Target, a bacterial nucleotidyltransferase domain-containing protein: MAKKKIKTIIEYLKNLLEKRGFEIDKIILFGSYVRGNYREDSDVDIVVISKDFSGKDIFERAKMLGDIEWLLMEKFLIPLDIITMSPEDFKKGISPISQYAKEGEVIYG

Starting nanobody, numbered sequentially along the chain: QVQLVESGGGLVQAGGSLRLSCTASGRTGGTRLYAWFRQAPGKEREFLATVFRGSGFTYYMDSVKGRFTISRDKGKNTVYLQMDSLKPEDTAVYYCTALVSGPGTEDYWGQGTQVTVSS

Predicted complex (target, then binder):
């Protein structure tokens, strides 16, 4: 998948989140699409960093996204895996996901 | 709709191990993640660990990190919780859950499996 299409998808995602009242700190692309070893059926791995996720566990954060992943799949026909992170979790860098996110490509922020 | 069935609970001595299983059936294609929770008598339900269906990344609460391992068998729609170094305070009903995308995001829950850790 071309990087231009991924940036279009992420801009659409950012707009959906902002319309729902999220304040977005960063959106980071990671995983196979950054490493260049993806297949056509690979998920697009994305981290959304927002202060709105602070103080919540990752299950609760995923529920806060509502139907966003479904809407993106309907519009772009591409599976996304959206990981949610607080700015504090990202700065600490303790979890494996935060470590991978720091090696990812910042698309917004 | 998604149905989840947990198994593998039981009685174990402190320091022992158990492996819980959770088999998902129904409309599982939109699953974003699986998670394990537990609830001890008189306490609120506690989130423990999650695995994302797509990326396979895992996340653990500090209370179980290093002792519990969540994993997934993609071919069988089955999620596992390997529980090592069990303590009496791990005694609880353990619940599997799935967060599923669709026109409305829905979380589905199993009926739970009892884990009792004796001293």
């Amino acid at each position: 998948m071309a990087k231009k299409k991924i940036k279009t998808i992420i801009e659409y995602l950012k707009n959906l989140l902002e319309k729902r009242g999220f304040e977005i700190d960063k959106i980071i692309l990671f995983g196979s699409y950054v490493r260049g070893n993806y297949r056509e059926d690979s998920d697009v791995d994305i981290v959304v960093i927002s202060k709105d996720f602070s103080g919540k566990d990752i299950f609760e954060r995923a529920k806060m996204l509502g139907d966003i992943e479904w809407l993106l799949m309907e519009k772009f026909l591409i599976p996304l895996d959206i990981i949610t992170m607080s700015p504090e979790d990202f700065k600490k860098g303790i979890s494996p996901i935060s470590q991978y996110a720091k090696e990812g490509e910042v698309i917004y922020g | 709709q998604v149905q989840l069935v947990e198994s593998g609970g039981g009685l174990v001595q402190a320091g022992g191990s158990l492996r819980l299983s959770c088999t998902a059936s129904g409309r599982t294609g939109g699953t974003r993640l699986y998670a394990w929770f537990r609830q001890a008598p008189g306490k609120e339900r506690e989130f423990l660990a999650t695995v994302f269906r797509g990326s396979g990344f895992t996340y653990y609460m500090d209370s179980v990190k290093g002792r519990f391992t969540i994993s997934r068998d993609k071919g069988k729609n089955t999620v596992y919780l390997q529980m090592d170094s069990l303590k009496p305070e791990d005694t609880a009903v353990y619940y599997c859950t799935a967060l599923v995308s669709g026109p409305g995001t829905e979380d589905y829950w199993g009926q739970g499996t009892q884990v009792t850790v004796s001293s």

All structures and binding outcomes here are computed predictions, untested by experiment.

## Mutant 1: G30Y

G30Y in CDR1 leaves predicted affinity essentially unchanged. Gly30 has no stable partner, whereas tyrosine reaches target Trp70, a contact that seems insufficient alone. The starting design remains the incumbent.

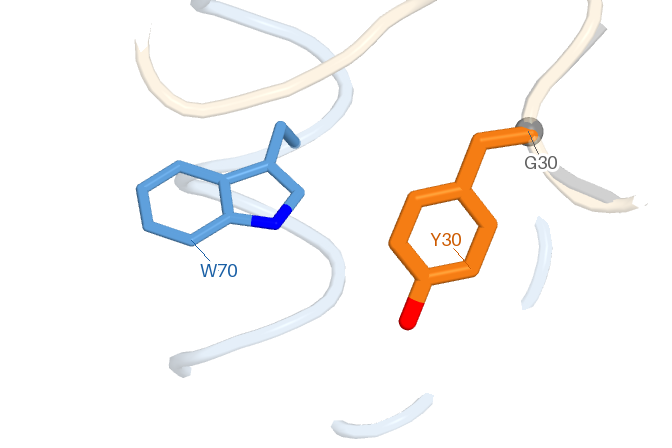
G30Y beside target Trp70, with the old side chain gray, the new one orange and target residues blue. Throughout, dashed lines are the polar contacts of just the one model drawn; the text follows the consensus of the predictions, so the two can differ.

## Mutant 2: G30Y, R32K

Pairing G30Y with R32K in CDR1 is predicted to boost binding, and this mutant becomes the incumbent. Lys32 keeps arginine's salt bridge to target Glu69 and hydrogen bond to the Ala62 backbone, but no longer rests against Ala62 and Leu65. Tyr30 again meets target Trp70, whose backbone gains a hydrogen bond with binder Ser101. Comparison with mutant 1 points to R32K, although its benefit may depend on Tyr30.

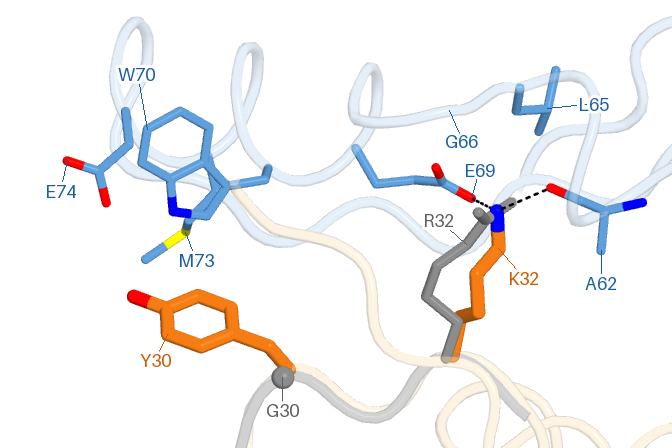
R32K and G30Y with target Ala62, Glu69 and Trp70.

## Mutant 3: K32Y, R53G, T105F

With K32Y, R53G and T105F, one in each CDR, the modelled interface deteriorates. Tyr32 bonds to the backbone of target Ile82 but forfeits the Glu69 salt bridge. Phe105 lies against target Lys63, Gly66 and Asp67 without threonine's hydrogen bonds, and binder Tyr30 and Ser101 lose their contacts with target Trp70. Binder position 53 has no stable partner either way. The lost polar interactions may outweigh the new aromatic contacts.

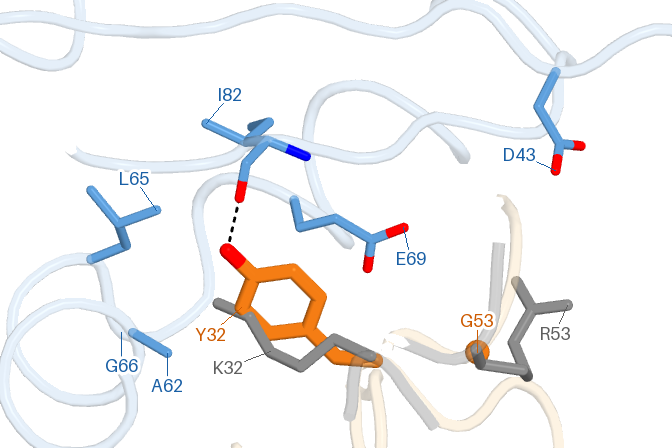
K32Y and R53G with target Asp43, Ala62, Glu69 and Ile82.

## Mutant 4: P103R

Predicted affinity falls sharply with P103R in CDR3. Proline sits against target Trp70, which arginine only grazes. The nanobody shifts, and its Lys32 and Ser101 lose hydrogen bonds to the target backbone, suggesting that the rigid proline helps seat it.

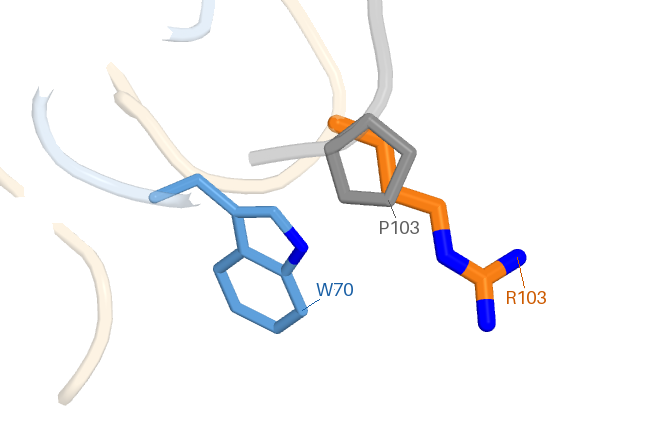
P103R beside target Trp70.

## Mutant 5: P103F

P103F is predicted to be very harmful. Phenylalanine keeps contact with target Trp70, but binder Tyr30 and Ser101 lose theirs. Hydrophobicity therefore seems insufficient here, and proline's compact shape or backbone constraint probably matters.

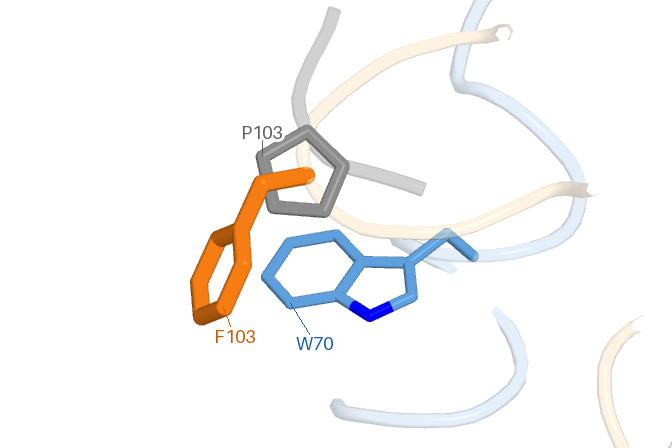
P103F beside target Trp70.

## Mutant 6: R53Q, P103F

Combining R53Q in CDR2 with P103F is predicted to diminish binding greatly. The nanobody cannot be placed reliably, so contacts offer no explanation, though the result agrees with that of P103F alone.

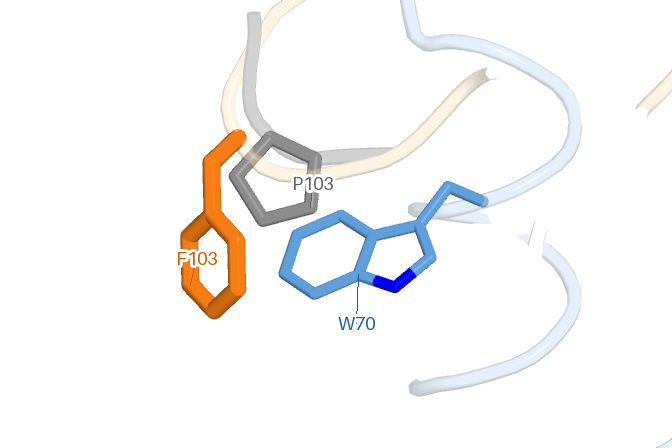
The P103F edit with target Trp70.

## Mutant 7: Y30L, L99Y

With Y30L in CDR1 and L99Y in CDR3, predicted affinity falls. Leu30 loses hold of target Trp70. Tyr99 retains leucine's contacts with target Ala62 and Lys63, adding Phe59 and a hydrogen bond to the Gly66 backbone. However, binder Thr105 loses its bond to that glycine, and binder Ser101 its bond to Trp70. The larger ring may disturb its neighbours, but neither edit is isolated.

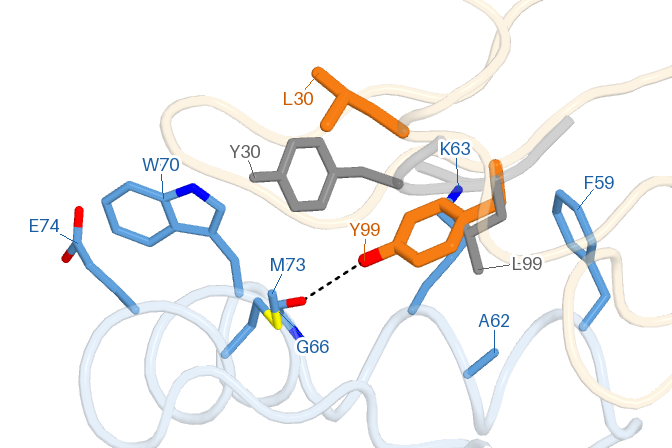
L99Y and Y30L with target Phe59, Lys63, Gly66 and Trp70.

## Mutant 8: Y30L, G54S

Y30L together with G54S in CDR2 is predicted to be harmful. Leu30 does touch target Trp70 this time, and Ser54 engages target Asp43 more closely than glycine does. Binder Phe57, however, separates from target Phe30 and Tyr100, which may account for the decline.

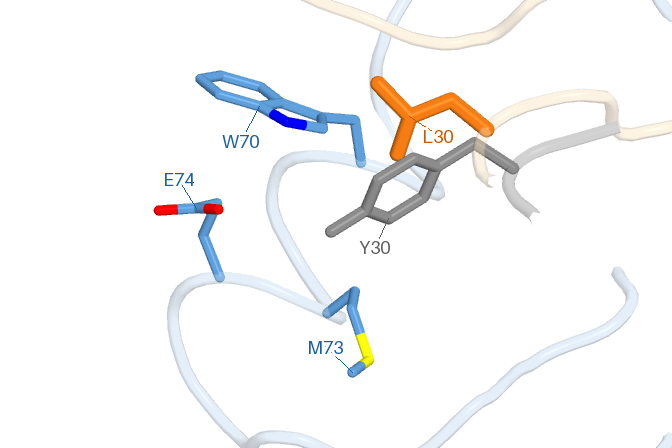
Y30L with target Trp70, Met73 and Glu74.

## Mutant 9: G54D, S101H, G102T

The modelled interface deteriorates severely with G54D in CDR2 plus S101H and G102T in CDR3. Asp54 places a negative charge beside target Asp81. His101 touches target Glu69 but lacks serine's bond to the Trp70 backbone, while Thr102 stays as peripheral as glycine. Repulsion and the lost bond are both plausible causes.

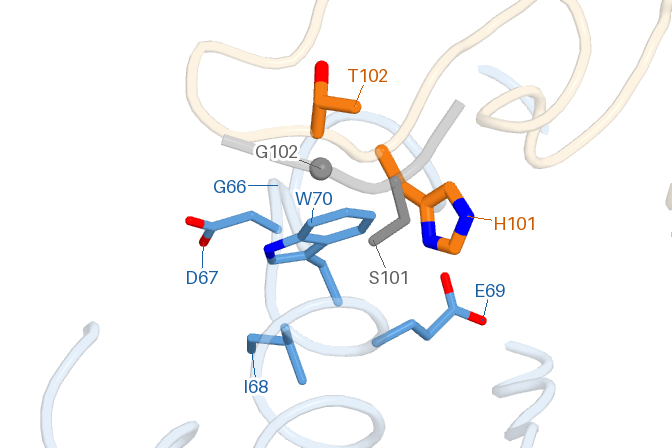
S101H and G102T with target Asp67, Glu69 and Trp70.

## Mutant 10: G54F

Predicted affinity rises with G54F, which joins the incumbent. Glycine only brushes target Asp43 and Asp81, whereas phenylalanine settles against both and against Met73, Pro79 and Leu80, and its backbone bonds to Asp81. The ring appears to cover a partly hydrophobic patch without adding charge. Elsewhere, binder Leu99 reaches target Phe59, and binder Ser101 bonds to target Glu69.

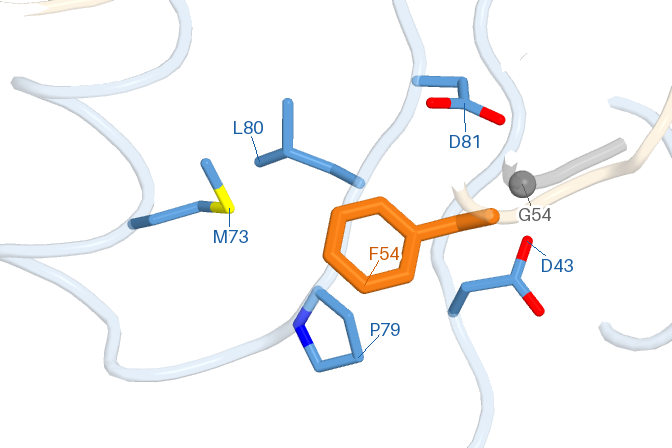
G54F with target Asp43, Met73, Pro79, Leu80 and Asp81.

## Mutant 11: D107E

D107E in CDR3 is predicted to be harmless but no better, so the incumbent stands. The longer glutamate preserves the salt bridge to target Lys63 and adds close contact with that lysine and Phe59. Either acid seems adequate.

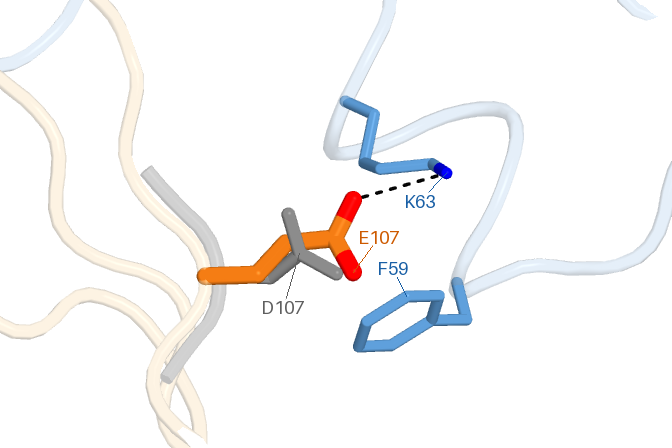
D107E with target Phe59 and Lys63.

## Mutant 12: G29F, F57I, D107E

The modelled interface improves with G29F in CDR1, F57I in CDR2 and D107E, and all three are carried forward. Phe29 just skims target Met73, where glycine has no stable contact. Ile57 keeps phenylalanine's hydrophobic partners, target Phe30, Ile83, Ile97 and Tyr100, while binder Tyr59 newly reaches Ile97. Glu107 behaves as it does alone, suggesting that the gain needs one or both other edits, though the contacts do not clearly explain it.

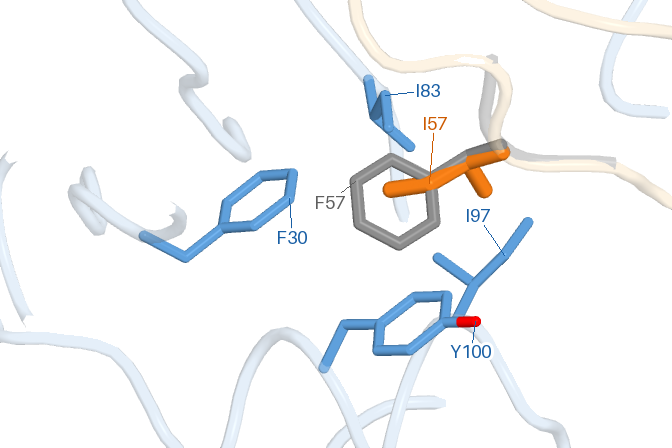
F57I with target Phe30, Ile83, Ile97 and Tyr100.

## Mutant 13: K32V, L33I, Y59W

K32V and L33I in CDR1, with Y59W in CDR2, are predicted to diminish binding. Val32 still touches target Glu69 but loses lysine's salt bridge and its bonds to the Ala62 and Gly66 backbones. Ile33 keeps target Phe59 and adds Ala62, and Trp59 keeps tyrosine's partners, target Ile58 and Ile97. Losing the lysine's amino group is a likely, though unisolated, cause.

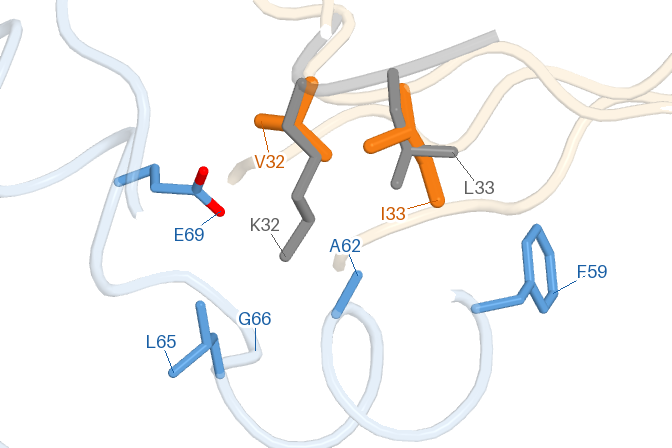
K32V and L33I with target Phe59, Ala62, Gly66 and Glu69.

## Mutant 14: K32E, E107L

With K32E and E107L, predicted affinity falls steeply. Glu32 confronts target Glu69 with a like charge, and Leu107 retains target Phe59 but abandons Lys63. Both salt bridges vanish, and repulsion probably compounds the loss.

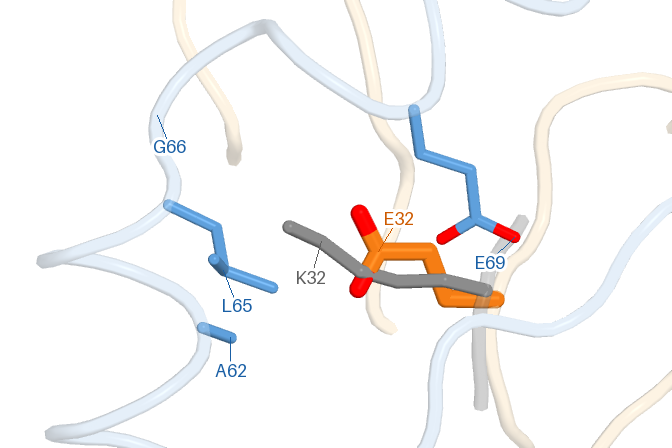
K32E with target Ala62, Leu65, Gly66 and Glu69.

## Mutant 15: F54N, I57N, P103R

F54N, I57N and P103R together are predicted to be highly harmful. Asn54 forms hydrogen bonds with target Leu80 and Asp81 but gives up Met73 and Pro79. Asn57 keeps only target Ile97, and Arg103 leaves target Trp70. Small polar side chains seem poorly matched to these hydrophobic surfaces, although P103R, costly alone in mutant 4, could explain much of the decline.

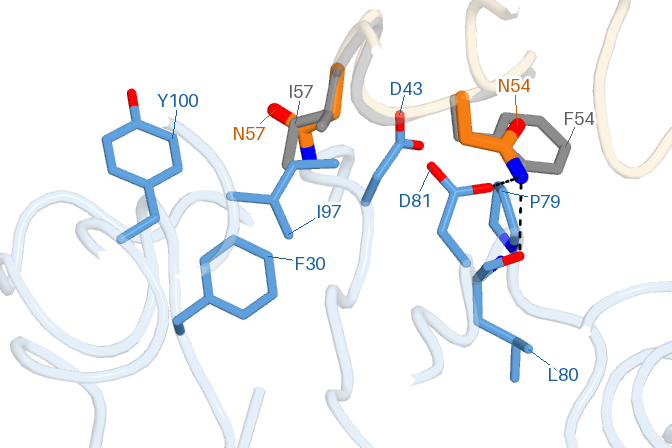
F54N and I57N with target Phe30, Pro79, Leu80, Asp81 and Ile97.

## Mutant 16: S101D

S101D in CDR3 is predicted to diminish binding markedly. The incumbent's serine bonds to the target backbone at Gly66, Glu69 and Trp70, and to the Glu69 side chain. Aspartate still touches Trp70 but makes none of these bonds. Its charged side chain cannot donate a hydrogen bond and probably repels Glu69.

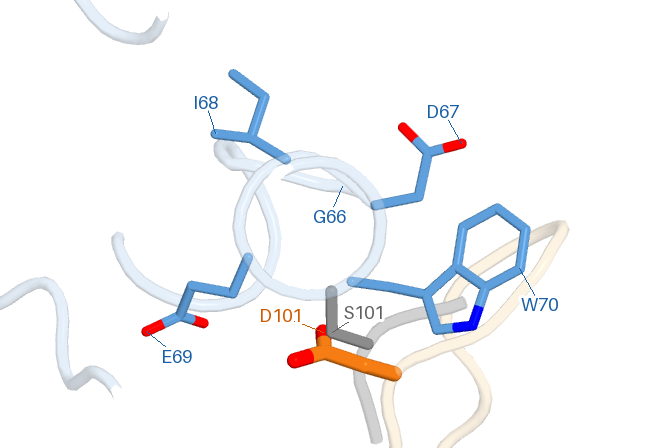
S101D with target Gly66, Glu69 and Trp70.

## Mutant 17: L33H, L99Q

With L33H in CDR1 and L99Q in CDR3, the modelled interface deteriorates greatly. Both leucines lie against target Phe59. His33 exchanges that partner for target Ala62, while Gln99 keeps it and bonds to its backbone but loses target Ala62 and Lys63. Binder Phe47 also parts from Phe59, suggesting that the polar replacements disrupt the ring's hydrophobic enclosure.

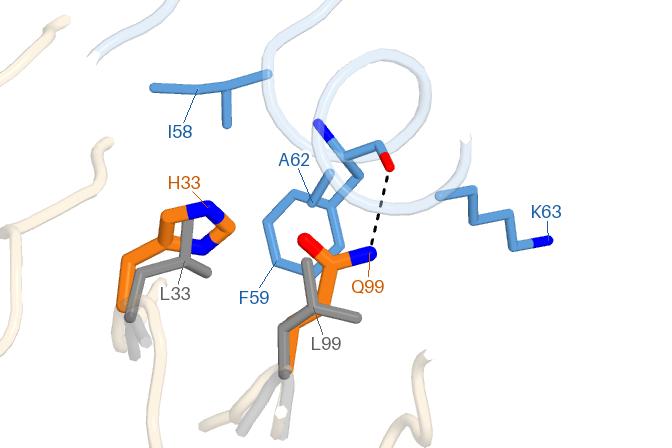
L99Q and L33H with target Ile58, Phe59, Ala62 and Lys63.

## Final design and target preferences

Mutant 12 is the best design overall, with predicted binding far better than that of the start. It carries G29F, G30Y, R32K, G54F, F57I and D107E.

Final sequence: QVQLVESGGGLVQAGGSLRLSCTASGRTFYTKLYAWFRQAPGKEREFLATVFRFSGITYYMDSVKGRFTISRDKGKNTVYLQMDSLKPEDTAVYYCTALVSGPGTEEYWGQGTQVTVSS

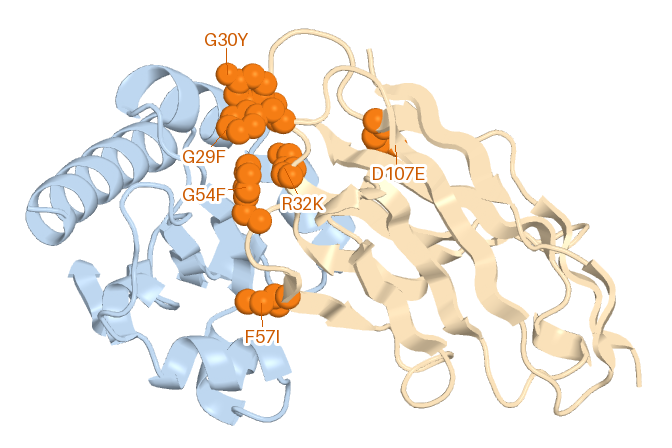
The final complex, with the target pale blue, the binder pale orange and side chains that differ from the start as orange spheres.

The predictions favor a largely hydrophobic enclosure for target Phe59, formed by binder Leu33, Ala35, Phe37, Phe47, Thr97 and Leu99. In CDR2, they favor an aromatic ring at position 54 against target Met73 and Pro79, and a hydrophobic residue such as isoleucine at 57. Binder Phe52 and Ser55, never varied, retain their contacts with target Asp81. Target Trp70 is best served by proline at binder position 103, accompanied by tyrosine at 30.

The preferred polar residues on the binder are lysine at 32 and serine at 101, both engaging target Glu69 and the nearby backbone, and either acid at 107 opposite target Lys63. The predictions argue against negative charge at binder positions 32, 54 and 101, bulky replacements for Pro103, and polar substitutions at the hydrophobic contacts, although several of these lessons rest on combined edits.